Mutating a nanobody against a ribosomal protein L7/L12 C-terminal domain-containing protein

The target is a ribosomal protein L7/L12 C-terminal domain-containing protein, or one domain of it: MELAVKKAFIDKNDKGKIYKVGETLHTDELNRVNDLVARGICVIKSLESKQAEKVTFQDNEYDLNVVKDALESINAPVAKNAGVKGVTKAIEALSDESVTALKEALEK

The starting nanobody, numbered sequentially along its chain, is: QWQLVESGGGLVQAGGSLRLSCTASGFTVSNYYMAWYRQTAGNEREWVAFIDDYGNTDYAKSVKGRFTISRDNAKNTVYLQMNSLKPEDTAVYYCATLIDLRGYDYEVHWGQGTPVTVSS

The predicted pose of the binder on its target:
Amino acid sequence: MELAVKKAFIDKNDKGKIYKVGETLHTDELNRVNDLVARGICVIKSLESKQAEKVTFQDNEYDLNVVKDALESINAPVAKNAGVKGVTKAIEALSDESVTALKEALEK
Amino acid sequence: QWQLVESGGGLVQAGGSLRLSCTASGFTVSNYYMAWYRQTAGNEREWVAFIDDYGNTDYAKSVKGRFTISRDNAKNTVYLQMNSLKPEDTAVYYCATLIDLRGYDYEVHWGQGTPVTVSS
Repeated sequence: MELAVKKAFIDKNDKGKIYKVGETLHTDELNRVNDLVARGICVIKSLESKQAEKVTFQDNEYDLNVVKDALESINAPVAKNAGVKGVTKAIEALSDESVTALKEALEK
Repeated sequence: QWQLVESGGGLVQAGGSLRLSCTASGFTVSNYYMAWYRQTAGNEREWVAFIDDYGNTDYAKSVKGRFTISRDNAKNTVYLQMNSLKPEDTAVYYCATLIDLRGYDYEVHWGQGTPVTVSS
């Protein structure tokens, strides 16, 4: 779960860890999330699903949207509504040069 | 509303001593956790010292044995006694109130800061 920090706060276990306004916090601790939101310190930015769609490329798994953005960055965009199957097929159709470019884009 | 005003900063020679004060208004310091932080240019604020509502204290490793946090409830004031000062202690020092109502993360309220310069 992603939270947007709206008030600076300090980690409960580390007085040296300061979260600044505008920072994004990732946490799955539901009680922590409820407390931070209830005190107006954070707001829920997005709910990440652990079942997020994954695309396999060269024996590694990547988030669907990450792969779609990488394909756009190398001038090989897919349809905005393309799913895992459509993106996988698009990857299989890439030239060797584009496969190399995609690998480099995903490693950044 | 809630205000923290630091004072006592200035220029001091290495090996010297300085006492910082933090006077609160709008709340009672003994009801909350109080802390000192410091910040050098281009860096994040660094925790220095902590005192809880029972008077228990804790210190960053770099200052332990040299710095002492205390409070005077009658004056609604928290102190940082800094001894054996080093040039590395040069920073802007911030008083902070840490609010922990349920044992979770601390909401923080900052003072405006007081500069300390330790010359060699």

All structures and binding outcomes here are computational predictions, and none has been measured.

Trial 1 applies L98R/D105I/Y106F to the binder's CDR3 loop, and the predicted effect is strongly negative. In the parent sequence, binder Asp105 forms a salt bridge with target Arg32, Tyr106 lies against target Ile10 and Lys12, and Leu98 grazes that same isoleucine. The variant has no reliable binding model. Losing the salt bridge may matter, but the three mutations cannot be separated.

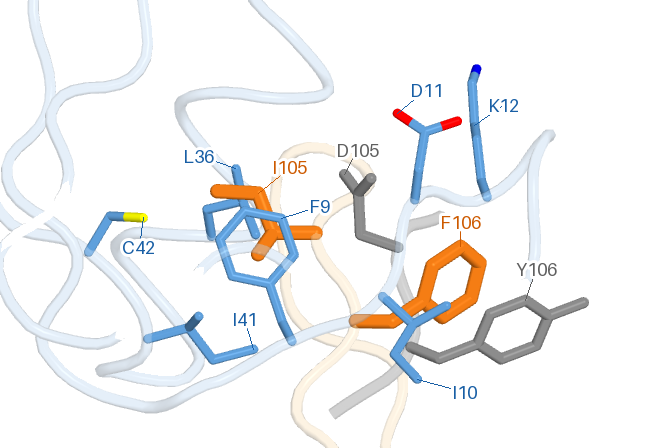
D105I/Y106F is overlaid on the parent pose near target Phe9, Ile10 and Lys12, with old side chains gray, new ones orange and target residues blue. Each close-up shows one of several predicted models, with close polar atoms joined by dashes; the text counts only contacts that most of the models share.

Trial 2, L98I/D105G/Y106N, also ranks far lower than the parent sequence. It again removes the charge at binder position 105 and the ring at 106, and the complex cannot be placed with confidence. Glycine may also loosen the loop.

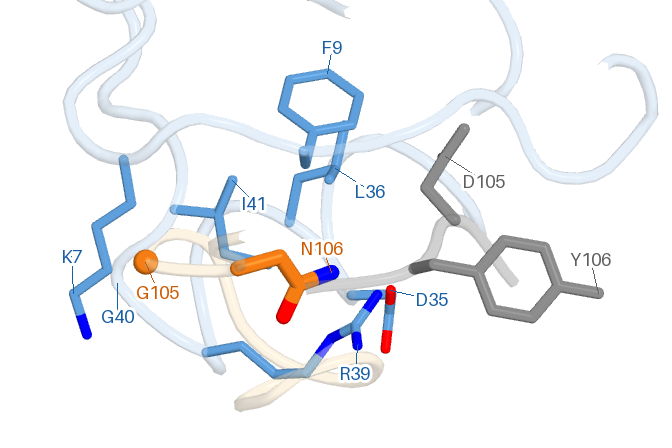
D105G/Y106N is overlaid on the parent pose near target Phe9, Leu36 and Arg39.

Trial 3 makes Y106W alone and is computed to be unfavorable. Binder Tyr106 shares a backbone hydrogen bond with target Ile10. The larger indole might disturb this pairing, though the new pose is too uncertain to tell.

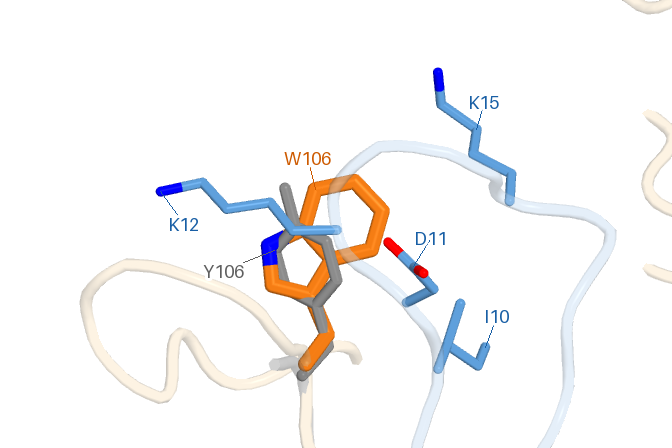
Y106W is shown beside target Ile10 and Lys12.

Trial 4, D105S, is predicted to destabilize the complex. Besides pairing with target Arg32, binder Asp105 hydrogen bonds to the backbone of target Lys12 and touches target Phe9 and Leu36. No dependable pose emerges with serine, which is probably too short and neutral to substitute.

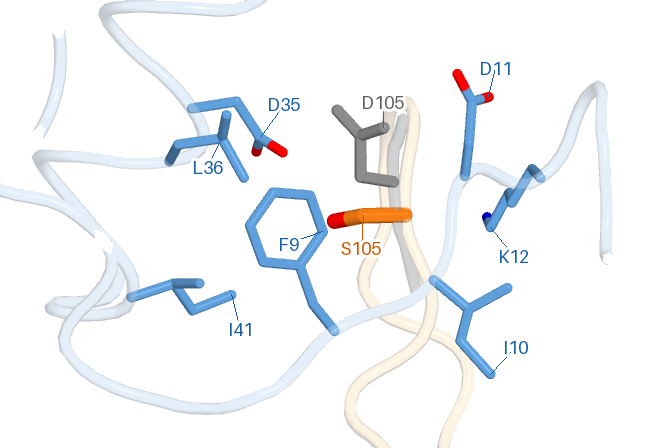
D105S is shown among target Phe9, Lys12 and Leu36.

Trial 5 places Y33E in CDR1 and ranks higher. Binder Tyr33 has no consistent target contact, whereas Glu33 just reaches target Lys12, suggesting charge attraction. Elsewhere, binder Asp100 gains contact with that lysine and binder Tyr104 hydrogen bonds to target Glu29, while some packing on target Leu36 and Ala8 is lost. Y33E enters the parent sequence.

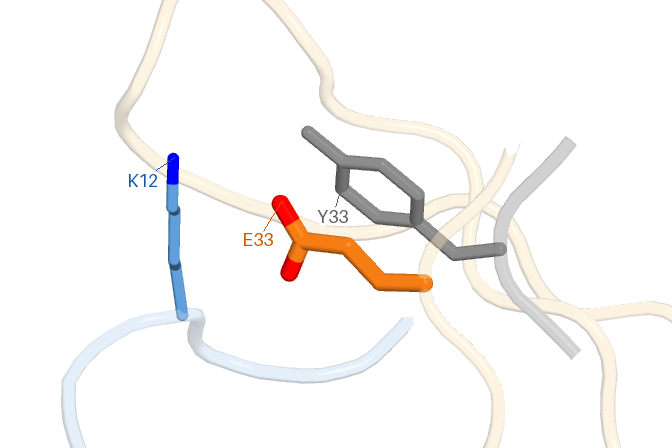
Y33E is shown with target Lys12.

Trial 6 combines N56Y/R102G/Y104D, with a strongly negative predicted effect. Binder Asn56 in CDR2 has no steady partner, but Arg102 forms a salt bridge with target Asp35, and Tyr104 rests on target Glu29, Asn31 and Arg32. Removing a positive charge and adding a negative one near two target acids may explain why no clear pose remains.

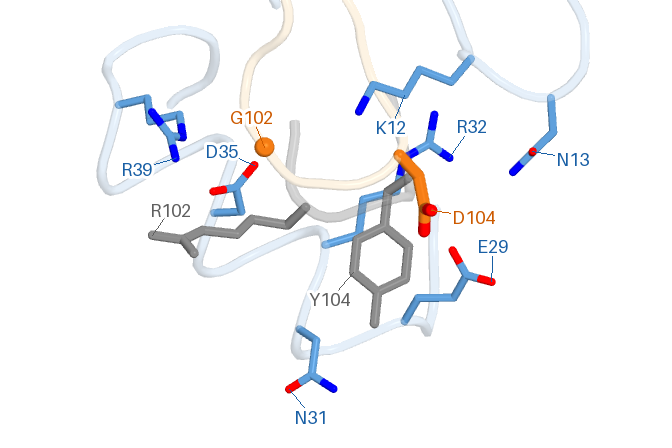
R102G/Y104D is shown near target Glu29, Arg32 and Asp35.

Trial 7, Y106L, ranks lower. Leucine keeps the backbone bond to target Ile10 and the packing against target Ile10 and Lys12, and the binder even regains contacts with target Leu36 and Ala8. The contacts do not explain this result.

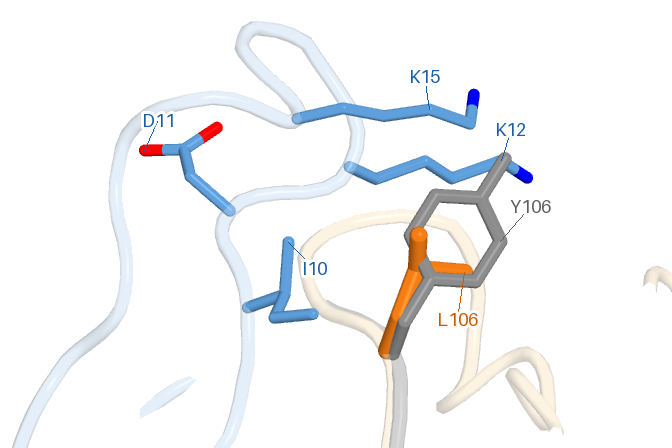
Y106L is shown beside target Ile10 and Lys12.

Trial 8, L98Y/Y104R/D105L, is computed to be highly unfavorable. It enlarges binder residue 98, removes the tyrosine that bonds to target Glu29, and replaces the acid facing target Arg32 with a hydrocarbon. The resulting complex is uncertain. This agrees with D105S, although any of the three mutations could contribute.

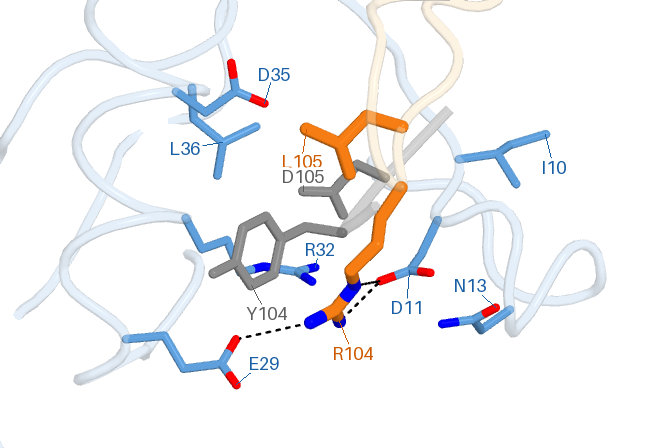
Y104R/D105L is shown near target Glu29, Arg32 and Asp35.

In trial 9, Y104H, the predicted effect is negative. Histidine keeps the hydrogen bonds to target Glu29 and the Lys12 backbone, and adds one to target Asp11. However, it no longer packs against target Glu29 or Asn31, and binder Asp100 loses its packing with target Lys12. The extra bond may not repay those losses.

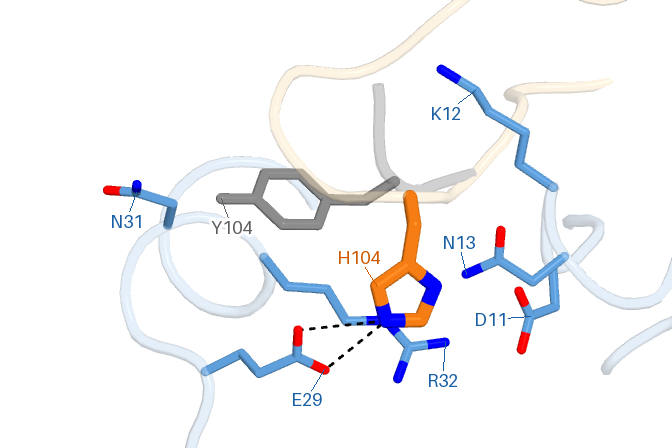
Y104H is shown with target Asp11, Glu29 and Arg32.

Trial 10, V108L, is predicted to destabilize the complex severely. Binder Val108 in CDR3 sits against target Ile10, and with leucine no convincing arrangement is found. Both residues are hydrophobic, so the site probably selects for the compact, beta-branched shape of valine.

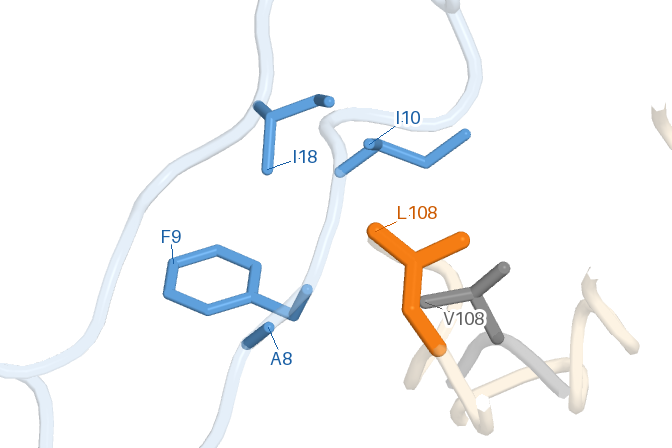
V108L is shown against target Ala8, Phe9 and Ile10.

Trial 11 introduces L101Q/Y104Q/Y106K and is computed to be favorable. Binder residue 101 loosens its contact with target Arg39, and residue 104 leaves target Glu29, Asn31 and Arg32 to lie on Asp35. Binder Lys106 loses the tyrosine's packing but keeps the backbone bond to target Ile10.

The loop appears to resettle. The backbone of binder Ile99 now bonds to target Arg39, and binder Asp105 regains its bond to the target Lys12 backbone, while binder Asp100 and Arg102 lose contacts. No single mutation can take the credit, and all three join the parent sequence.

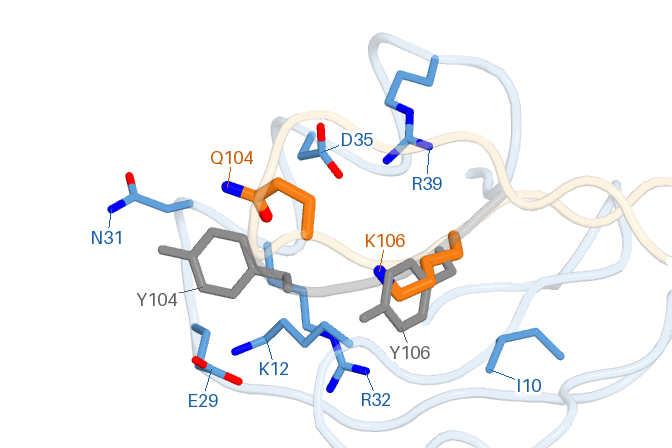
Y104Q/Y106K is shown with target Ile10, Lys12 and Asp35.

Trial 12, I99L, ranks about the same and is not kept. Binder Ile99 bonds to target Arg39 through its backbone, while Leu99 only brushes that arginine. The bond seems to contribute little by itself.

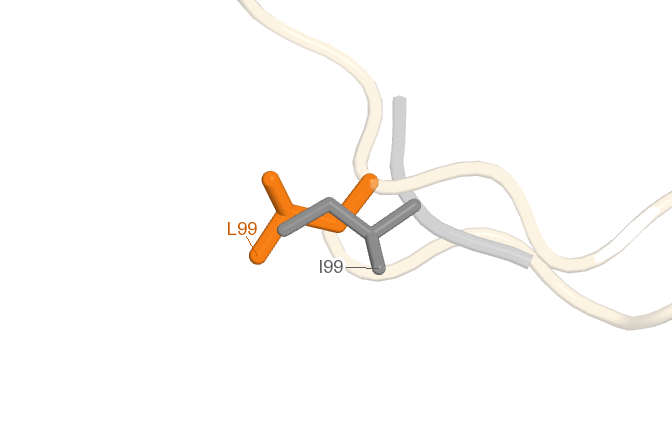
I99L is shown with no target residue close enough to draw.

With F50Q/K106M/V108L, trial 13 ranks far lower. In the parent sequence, binder Phe50 touches target Lys15, Lys106 pairs with the target Ile10 backbone, and Val108 bonds to the target Ala8 backbone while covering Ala8 through Ile10. The variant lacks a trustworthy pose. V108L is the likely cause, given its earlier effect alone.

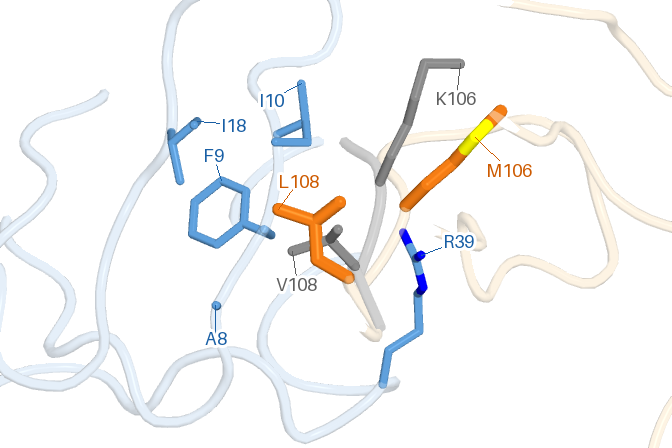
K106M/V108L is overlaid on the parent pose near target Ala8, Phe9 and Ile10.

For trial 14, Q104H, the predicted effect is roughly neutral. Both side chains lie on target Asp35, and histidine adds a hydrogen bond to it. A new bond need not bring a gain, perhaps because it replaces bonds to water. The parent sequence keeps Gln104.

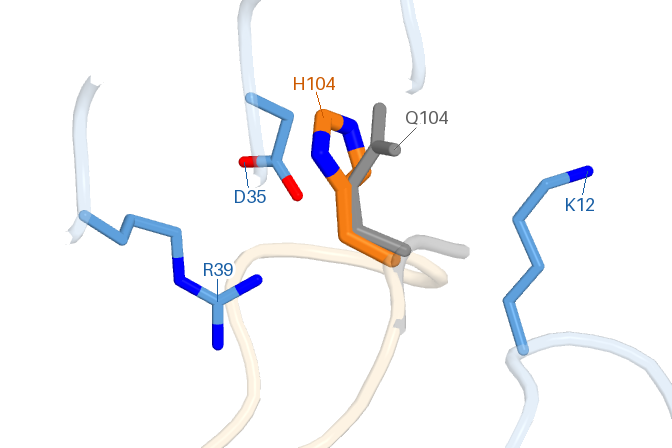
Q104H is shown beside target Asp35 and Arg39.

Trial 15, F50D in CDR2, is predicted to stabilize the complex. Binder Phe50 merely leans on target Lys15, whereas Asp50 forms a salt bridge with it. Matching the lysine's charge appears to be worth more than covering it with a ring. F50D is carried forward.

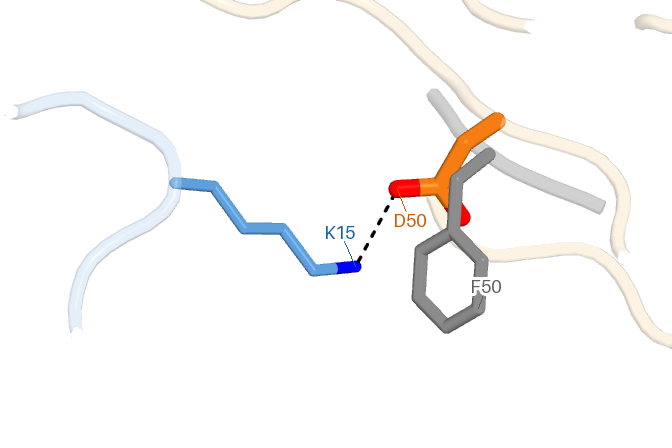
F50D is shown with target Lys15.

Trial 16, K106W/E107D/V108Y, is computed to be very unfavorable. Binder Glu107 touches the target only lightly, but its two neighbors make backbone bonds to target Ile10 and Ala8. Bulky rings at both positions plausibly keep the backbones apart, though there is no reliable model to confirm it.

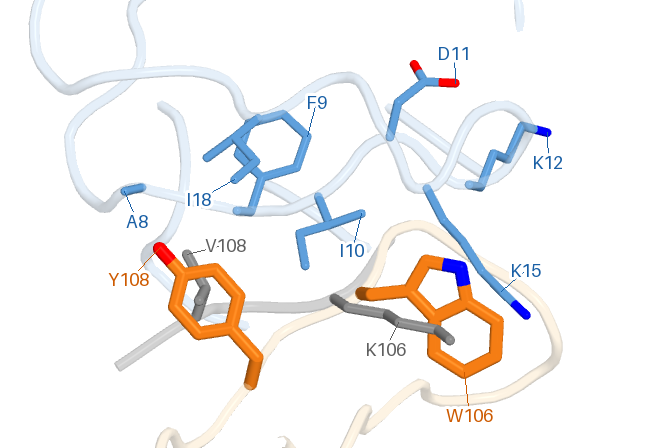
K106W/V108Y is shown near target Ala8, Ile10 and Ile18.

Trial 17 makes D100Y, and the predicted effect is positive. Binder residue 100 only grazes target Arg39 before and after, but binder Gln104 gains hydrogen bonds to target Asp35 and Arg39. The benefit may therefore be indirect, through the shape of CDR3. D100Y joins the parent sequence.

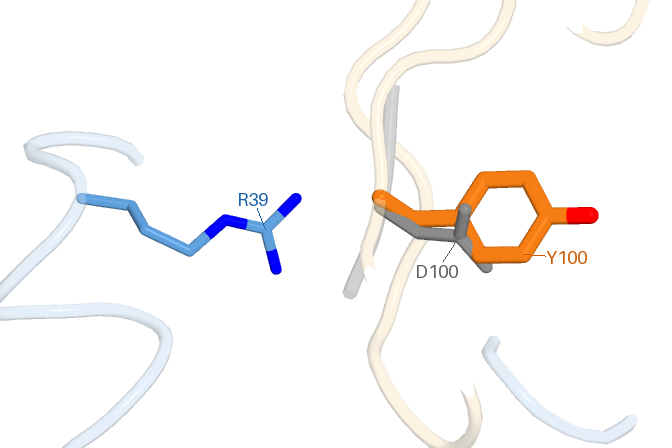
D100Y is shown near target Arg39.

Trial 18, Q104P, ranks far lower. Proline has no polar side chain to reproduce the glutamine's bonds to target Asp35 and Arg39, and it rests on target Lys12 instead. A new backbone bond from binder Gly103 to target Asp35 apparently does not compensate, and proline's rigidity may also strain the loop.

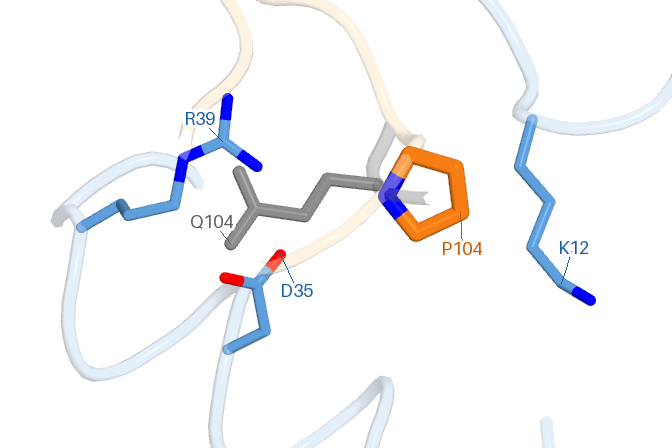
Q104P is shown with target Lys12, Asp35 and Arg39.

The best design carries Y33E/F50D/D100Y/L101Q/Y104Q/Y106K, ranks far higher than the start and has a confidently predicted interface: QWQLVESGGGLVQAGGSLRLSCTASGFTVSNYEMAWYRQTAGNEREWVADIDDYGNTDYAKSVKGRFTISRDNAKNTVYLQMNSLKPEDTAVYYCATLIYQRGQDKEVHWGQGTPVTVSS

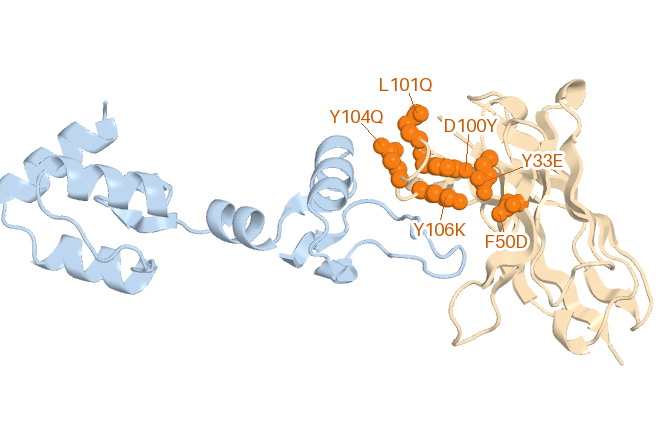
The whole final complex is shown with the target pale blue, the binder pale orange and the mutated side chains as orange spheres.

The predictions favor a binder whose CDR3 pairs its backbone with target Ala8 and Ile10, through positions 108 and 106. Position 108 favors compact valine, as even leucine is strongly disfavored. Position 106 accepts tyrosine, or lysine in the company of Gln101 and Gln104, while tryptophan and leucine rank lower. Binder Asp105 is best kept for its salt bridge with target Arg32, since every variant lacking it ranks lower. In the final loop, position 104 favors a hydrogen-bonding side chain facing target Asp35, with glutamine and histidine about equal where compared and proline to be avoided. Tyrosine at 100 seems to support this arrangement.

Outside CDR3, the predictions favor acids near the target's lysines. Binder Asp50 and Asp58 pair with target Lys15, and Glu33 is favored despite little direct contact. The framework aromatics, which no trial changes, complete the modelled interface, with binder Tyr37 on target Ile10 and Ile18, Trp47 on target Lys15, and Trp110 on target Ile18.